User: The surface in question is a patch of helices and loops around a pair of cysteines on a thiol:disulfide interchange protein from Alcaligenaceae. What does a 94-residue minibinder need to cover it?

Target: MRLRLAGWLATAALISLPVYGVHAWAQQATTTESTEKVTIEQPGQGVKPQPQQDAVGVSETAAGNGVSAATATTAAVQKAFEKRFPEIDVGGVAPTPFAGLYEVQVGSDLLYVNADVDYILQGSLIDAKRRTDLTAERIDALSRVDFADLPLDIAIKQVKGDGSRVMAIFEDPNCGYCKQLHKTLNDVDNVTIYSFLFPILSPDSTTKARNIWCAEDKAEVWRDWMLRGKKPAEAECETPIEQSLALGRKLNVQGTPAIFFADGSRINGALPLNALKQKLDTLK

Starting binder: MSEKILEEYRKLLDEESLKLFNKAKKVYDEQGEEGNIGVFFQALNLIANKDEELGEKVFDLLSEIYEKYPEKFHPPSLKEIEKINKIVKKVEKR

Here is the predicted structure of the unmutated complex.
């Protein structure tokens, strides 16, 4: 076995880091793999590209010295991009702090171009002073959803305590990290959990997802499997699994578990208990 | 560091689980992985989950390792799912 993890593991076992930031893997996790297929053929979407205004906050600094070409050209860059790639639905164009570089939103992913769209750059734009991944922050912001818009009726619902704090999880039945998350959730109270079955790991995942969804008590069968390894009984019915797969793709779910919270934020991966409780406490 | 974690896990295994571990590790080593130990453990979990008793045993031991080294176990990406499935297929081909 080839070990590459040892190089940076020696640094500190900061359990909470990979959960909050994306800092440890920010350069790779969110940018490349989500670009693939997601949004390009969704023409009706271009109506409300809310995120463009948020990106502007970055450009007011670096380009600020009245670089009129930079600020005046976002509309021109968008037109140039659409002219060169008429088959691509552009969600918006924003300036970046890197002079001459513009952010182009394609679905929930980002490309960078020069003003004439002669060159396209894929990758992370990192603020070297703050040591933050601006690309990851923008993709996270663009991936936010109003929790109320989630189709909760195609998820498995679990209510613990008063259920006052809500979360949604995209998860594969055979995902070890998802099982660990459910063990952690066992020690959390006053939460409503919506599990969107997202069978991506193997054909057996799809079979288990169907059997769990088609069970008479879905939540009980789901908990029994995830917590205790009790294999779900064979069952068949019409399932929303294809809808959950499509939803996860639309939301740029890159792996499991993917956790969504009531404030519109999201976390990839399992959280340690303290970090999960802390996050839920911020949701009131 | 991955090798240390793998050895710690290996020491917890009974004879049956160890046979599975060794088969999966051989396949994993052949792929020349870049230190994503999570690919290996997820493949192991998938194989073991086909047997209810073995699956529970493997998961309980994996939970101990996850808790001890949480920063080492990132969720596999969609690209890494192909790697997981290659390991599973080769181990099960016997």
């Amino acid at each position: 076995m080839r070990l590459r993890l040892a190089g940076w593991l020696a640094t500190a076992a900061l359990i909470s880091l990979p959960v909050y930031g994306v800092h440890a893997w920010a350069q790779q996790a969110t940018t490349t793999e989500s670009t693939e297929k997601v949004t390009i053929e969704q023409p009706g979407q271009g109506v409300k590209p809310q995120p463009q205004q948020d990106a502007v906050g970055v450009s007011e600094t670096a380009a600020g010295n009245g670089v009129s070409a930079a600020t005046a050209t976002t509309a021109a860059v968008q037109k140039a991009f659409e002219k060169r790639f008429p088959e691509i639905d552009v969600g918006g164009v924003a300036p970046t702090p890197f002079a001459g570089l513009y952010e182009v939103q394609v679905g929930s992913d980002l490309l960078y171009v020069n003003a004439d769209v002669d060159y396209i750059l894929q990758g992370s734009l990192i603020d070297a002073k703050r040591r933050t991944d601006l690309t990851a922050e923008r993709i996270d912001a663009l991936s936010r959803v109003d929790f109320a818009d989630l189709p909760l009726d195609i998820a498995i619902k679990q209510v613990k305590g008063d259920g006052s704090r809500v979360m949604a999880i995209f998860e594969d039945p055979n995902c070890g990290y998802c099982k660990q998350l459910h063990k952690t959730l066992n020690d959390v109270d006053n939460v409503t959990i919506y599990s969107f079955l997202f069978p991506i790991l193997s054909p057996d995942s799809t079979t288990k997802a169907r059997n769990i969804w088609c069970a008479e008590d879905k939540a009980e069968v789901w908990r029994d499997w995830m917590l205790r390894g009790k294999k779900p009984a064979e069952a068949e019915c019409e399932t929303p699994i294809e809808q959950s797969l499509a939803l996860g793709r639309k939301l740029n779910v890159q792996g499991t578990p993917a956790i969504f919270f009531a404030d519109g934020s999201r976390i990839n991966g399992a959280l340690p208990l303290n970090a999960l409780k802390q996050k839920l406490d911020t949701l009131k | 560091m991955s090798e240390k974690i793998l050895e710690e896990y290996r020491k917890l295994l009974d004879e049956e689980s160890l046979k599975l571990f060794n088969k999966a590790k051989k396949v994993y080593d052949e792929q020349g992985e870049e230190g994503n130990i999570g690919v290996f453990f997820q493949a192991l979990n998938l194989i073991a989950n086909k047997d209810e008793e073995l699956g529970e045993k493997v998961f309980d031991l994996l939970s101990e390792i996850y808790e001890k080294y949480p920063e080492k176990f990132h969720p596999p990406s969609l690209k890494e799912i192909e790697k997981i499935n290659k390991i599973v297929k080769k181990v099960e081909k016997r």

Advisor: Every structure and binding outcome here is a prediction from a modelled interface, not a measurement. The starting binder has no reliable pose on the target. Each design mutates the best design so far and is compared with it.

User: Predict the effect of P76L, I84T and N85Y on complex formation.

Advisor: Binder P76, in a loop, and I84 and N85, in helix 5, have no dependable contacts yet. Complex formation is predicted to be disfavoured. The pose stays uncertain, so contacts cannot explain why, and the starting binder stands.

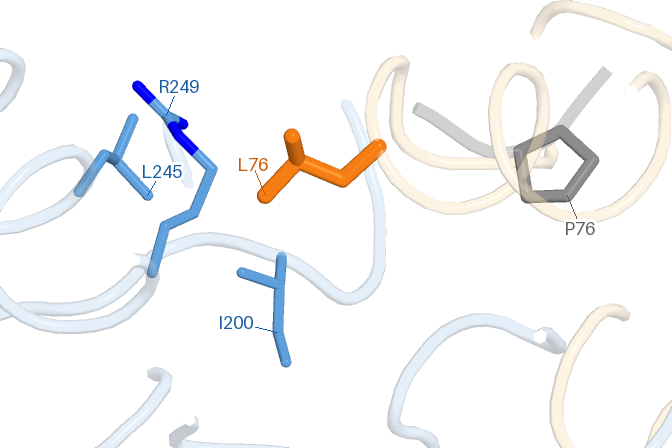
P76L is overlaid on the new pose near target I200, L245 and R249, with the old side chain gray, the new one orange and target residues blue. In every panel, a dashed line is a polar contact in that particular model; only those that persist from model to model count as bonds in the text.

User: Does the F41Y, I81F design retain less affinity than the start?

Advisor: These positions, in helices 3 and 5, also lack defined partners. The design is predicted to hold more affinity, and both mutations carry forward. Y41 rests on target G176 and hydrogen-bonds to Q180, while F81 lies against target L201. The added hydroxyl and larger hydrophobic face may provide two anchors.

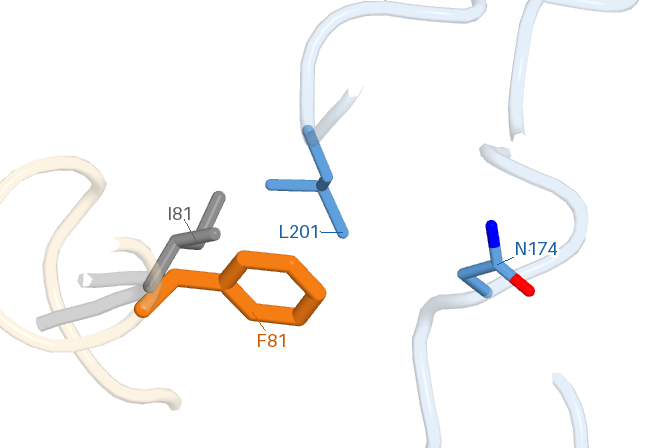
I81F is overlaid on the new pose beside target N174 and L201.

User: How would L12K, N49E and P76M change engagement with the target?

Advisor: N49, in helix 3, hydrogen-bonds to target K179 and touches W225; L12 and P76 have no steady partners. Predicted engagement strengthens greatly, and all three are kept.

In a shifted pose, E49 forms a salt bridge with target K208 and contacts W225 and K231, despite the like charge of D204 nearby. M76 nestles against target C175, Y177 and L201, with a backbone hydrogen bond to T256. K12 stays unengaged. Either new set of contacts could drive the gain.

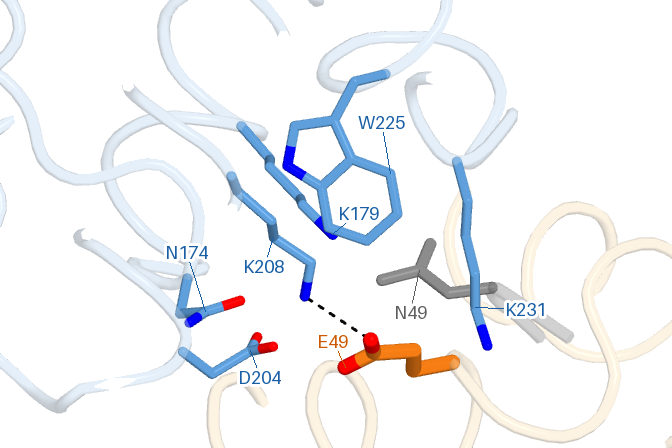
N49E is shown among target K179, D204, K208, W225 and K231.

User: Do E49I and F81N leave binding unchanged?

Advisor: E49 holds that salt bridge, and F81 now meets target N174, L201 and S202. Predicted binding drops sharply, so neither is kept. No reliable pose remains, plausibly because isoleucine cannot pair with a lysine and asparagine offers little to a leucine.

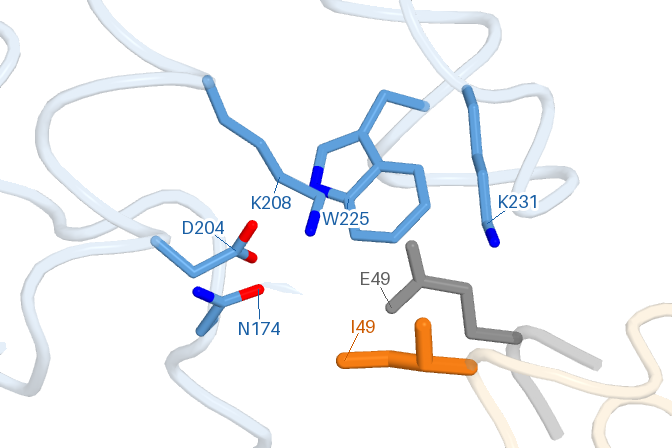
E49I is shown with target D204, K208, W225 and K231.

User: Is the Y66I, E67W version a better binder than the best design so far?

Advisor: In helix 4, Y66 contacts target Q180, L271 and P272 and hydrogen-bonds to the A270 and L271 backbone. E67 hydrogen-bonds to target T184 and the L273 backbone. This is predicted to be a far poorer binder and is dropped. Its placement becomes uncertain, perhaps through losing those polar links.

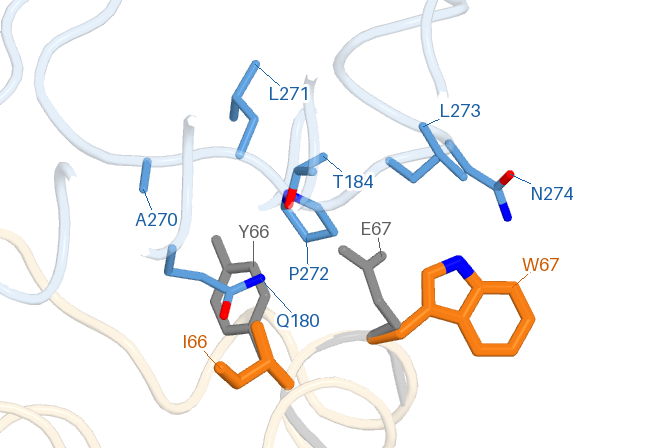
Y66I and E67W are laid onto the earlier pose near target Q180, T184 and A270 through N274.

User: What is the outcome of E67A and E80Q for complex formation?

Advisor: E67 has the same partners, and E80, in helix 5, hydrogen-bonds to target Y177. Complex formation is predicted to be strongly disfavoured, and both are discarded. There is no dependable pose. Alanine is small, so crowding at binder position 67 is an unlikely cause; lost hydrogen bonds or negative charge may matter.

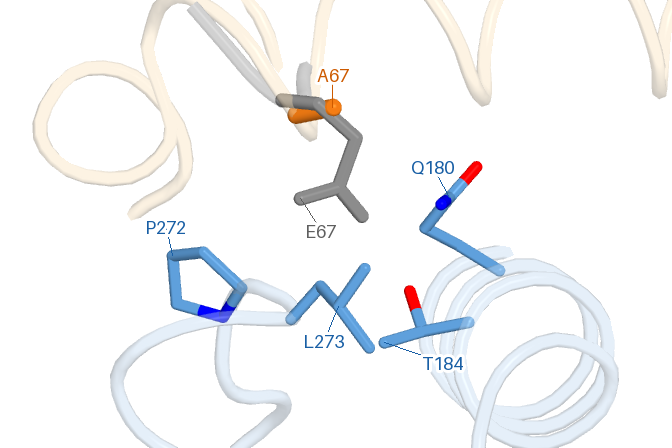
E67A is laid onto the earlier pose near target Q180, T184, P272 and L273.

User: Does the Q31R, I37L, I47L design retain less affinity?

Advisor: Q31, in helix 2, and I37 and I47, in helix 3, make no lasting target contact. Predicted affinity rises, making this the best design so far. The replacements also stay off the target, but the pose adjusts and binder Y41 regains an earlier contact with target G176. The benefit may be indirect, through helix packing.

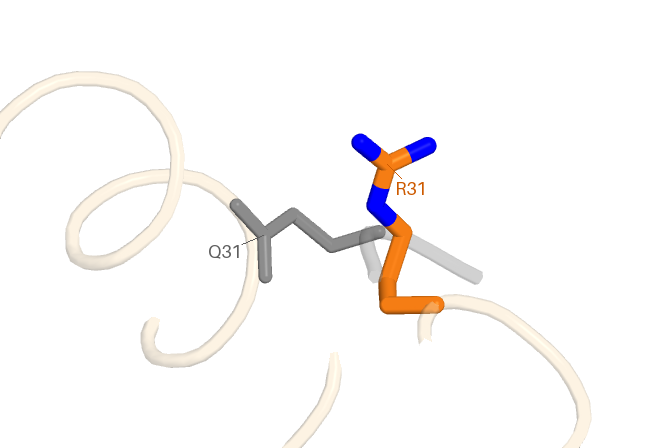
Q31R is shown with no target residue close enough to draw.

User: How would N45T, E67D and P75V alter engagement?

Advisor: N45, in helix 3, hydrogen-bonds to target K179 and the N174 backbone. E67 bonds to target T184 and L273, and loop residue P75 grazes target W25. Modelled engagement weakens greatly, so none carries forward.

The pose shifts. T45 touches target G176 and K179 without hydrogen bonds, D67 only brushes target Q180, and V75 skims target Y177 and N268. Threonine and aspartate may be too short to reach the former partners.

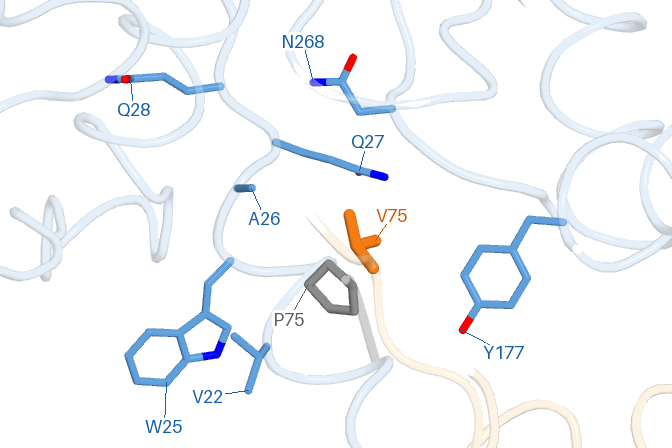
P75V is shown with target residues including W25, Y177 and N268.

User: Is binding the same after F59L and M76F?

Advisor: F59, in helix 4, lies against target K179 and K183, while M76 has no steady partner in the current pose. Predicted binding falls steeply, and both are rejected. The design finds no trustworthy pose. Leucine may cover the lysines' hydrocarbon stems less well than a ring does, though M76F could also contribute.

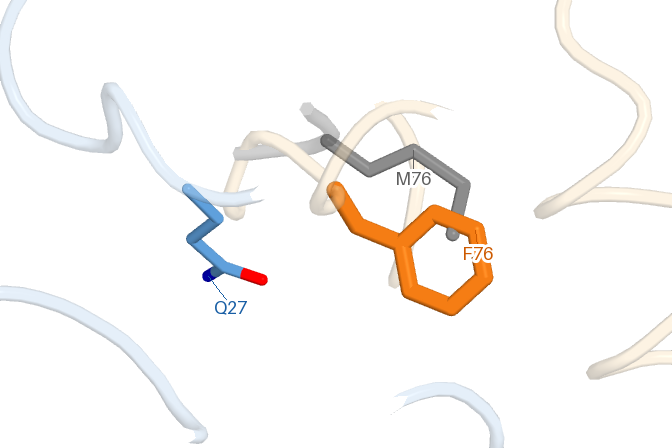
M76F is laid onto the earlier pose near target Q27.

User: Do F73V and P75V make a better binder?

Advisor: In the binder's loop, F73 leans on target Y177 and P75 grazes target W25. The design is predicted to bind far more poorly and is set aside. The binder moves, bringing V73 to target G269 and V75 to target G255 and T256, while Y41 loses target G176 and Q180. The new loop contacts apparently cannot make up for that.

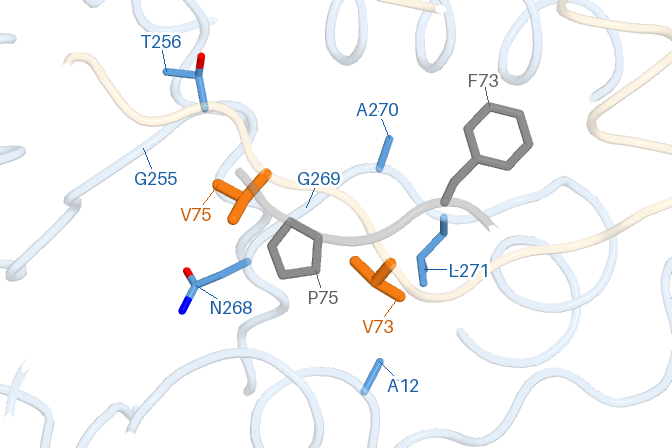
F73V and P75V are overlaid on the new pose near target G255, T256, G269 and A270.

User: Predict how K23L and V58I affect complex formation.

Advisor: Neither K23, in helix 2, nor V58, in helix 4, steadily touches the target. Complex formation is predicted to be favoured, and both are kept. The new residues make no steady contact either, and the shifted pose even loses the salt bridge from binder D60 to target K183. The contacts do not explain this gain.

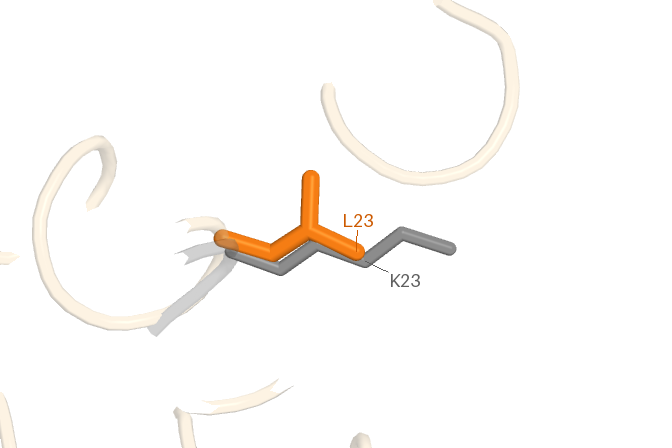
K23L is overlaid on the new pose, with no target residue close enough to draw.

User: Does a design with N45A and L61F hold less affinity?

Advisor: N45 hydrogen-bonds to target N174 and K179; L61, in helix 4, has no regular partner. Yes, predicted affinity is much lower, so neither stays. A45 only skims target G176 and K179, F61 remains unengaged, and binder L78 loses its backbone bond to target Q254. Removing the amide is a likely cause, although L61F could act indirectly.

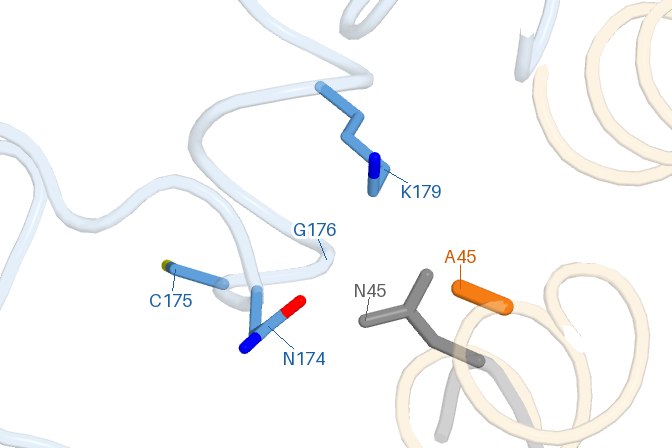
N45A is shown beside target N174, C175, G176 and K179.

User: How would N45A change engagement alongside N22D and K26E?

Advisor: N45 has the same bonds, while N22 and K26, in helix 2, lack steady target contacts. Engagement is predicted to weaken greatly, and the design is dropped. In a shifted pose, A45 touches only target K179, and binder F59 and F81 lose some packing. Every replacement of N45 tried so far loses its hydrogen bonds, which suggests they matter, though none is tested alone.

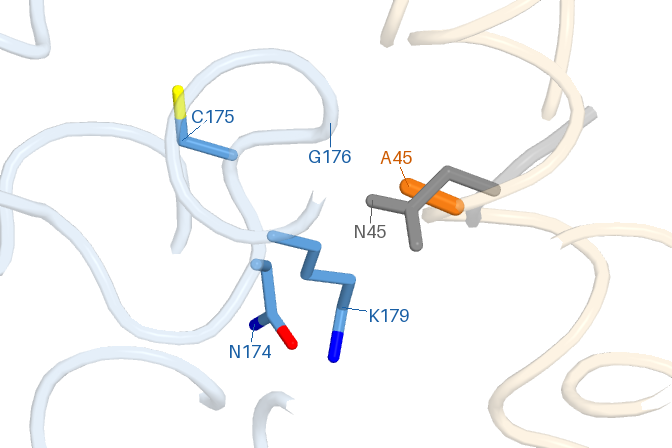
N45A is shown in this design with target N174, C175, G176 and K179.

User: Do E33G and Y41K leave binding as it is?

Advisor: Loop residue E33 has no lasting partner, while Y41 sits on target G176 and bonds to Q180. Predicted binding goes far down, and neither is retained. No convincing pose emerges. Lysine lacks the flat ring that suits a glycine surface, and target K179 may repel it; E33G might also loosen the loop.

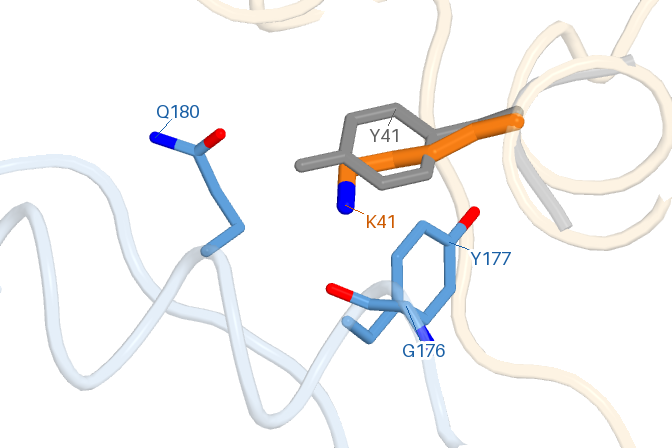
Y41K is laid onto the earlier pose near target G176, Y177 and Q180.

User: Is the G38E, Y41D, E67W version the better binder?

Advisor: Y41 holds target G176 and Q180. G38, also in helix 3, brushes target Y177, and E67 now only grazes target Q180 and K183. This version is predicted to be far poorer and is discarded. It cannot be placed reliably. Losing the tyrosine and adding bulk at the other two sites are both plausible causes.

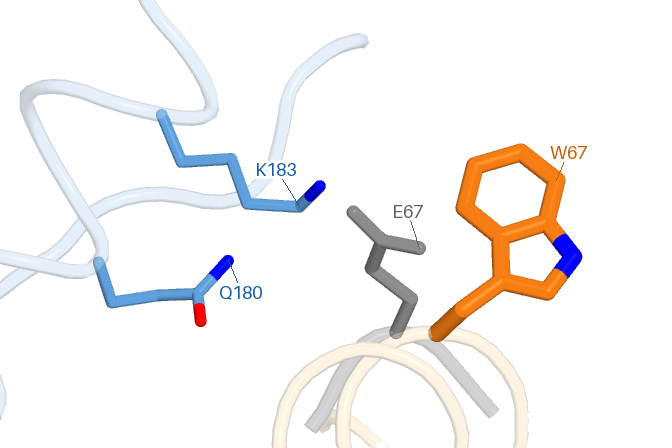
E67W is laid onto the earlier pose near target Q180 and K183.

User: What do Y41F, E56D and H74I do to complex formation?

Advisor: Y41 bonds to target Q180, E56 in helix 4 skims target R228, and the backbone of loop residue H74 bonds to target Y177. Complex formation is predicted to be disfavoured, so none is adopted.

The pose shifts, but I74 keeps the backbone bond and D56 brushes target L227 and R228. F41 contacts target G176, Y177 and Q180 without a hydrogen bond. The decline is milder than in the designs with lysine or aspartate there, suggesting that both ring and hydroxyl help.

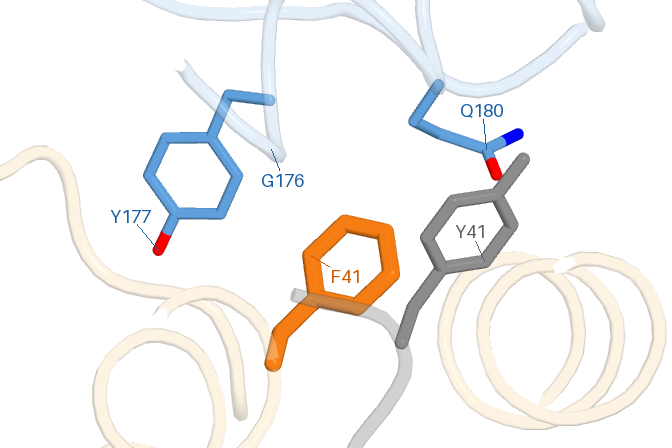
Y41F is shown against target G176, Y177 and Q180.

User: Does the E34D, E52R, E56D design retain less affinity?

Advisor: Loop residue E34 has no steady partner; in helix 4, E52 rests on target G229 and E56 grazes target R228. Yes, it is predicted to retain less, and it is not kept.

R52 gains a hydrogen bond to the target's R228 backbone but brings positive charge near target K179, and neither aspartate engages. As the pose shifts, binder F59 loses target K179, K183 and L227. Repulsion and lost packing may outweigh the new bonds.

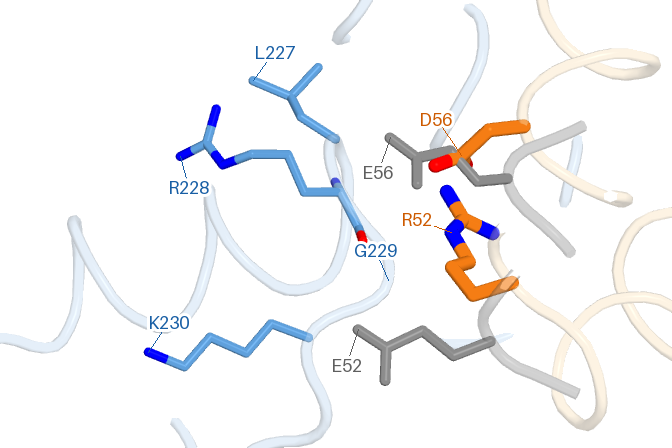
E52R and E56D are shown near target L227, R228, G229 and K230.

User: Which design is best overall, and what does this target want?

Advisor: The best carries L12K, K23L, Q31R, I37L, F41Y, I47L, N49E, V58I, P76M and I81F. Its interface is modelled with confidence, and it is predicted to bind far better than the start.

Final binder: MSEKILEEYRKKLDEESLKLFNLAKKVYDERGEEGNLGVFYQALNLLAEKDEELGEKIFDLLSEIYEKYPEKFHPMSLKEFEKINKIVKKVEKR

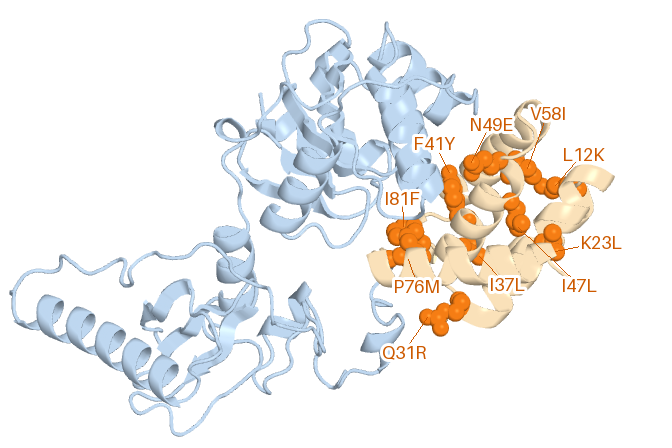
The final complex shows the target in pale blue and the binder in pale orange, with side chains that differ from the start as orange spheres.

The predictions favour precise polar contacts from binder helix 3: tyrosine at 41 for target G176 and Q180, glutamine at 42 and asparagine at 45 for the backbone around target N174, and glutamate at 49 for target K208.

Around these, they favour hydrophobic side chains. Binder F59 covers target K179, K183 and L227, and Y66 meets target Q180. F73 and M76 lie against target Y177, L78 against target I200, and F81 against target C175 and L201.

Because the mutations come in groups, each residue's role remains an inference. Still, the predictions argue against charged residues at binder position 41, shortening N45, removing the charge at 49, placing arginine at 52, or trading the interface's aromatic rings for smaller side chains.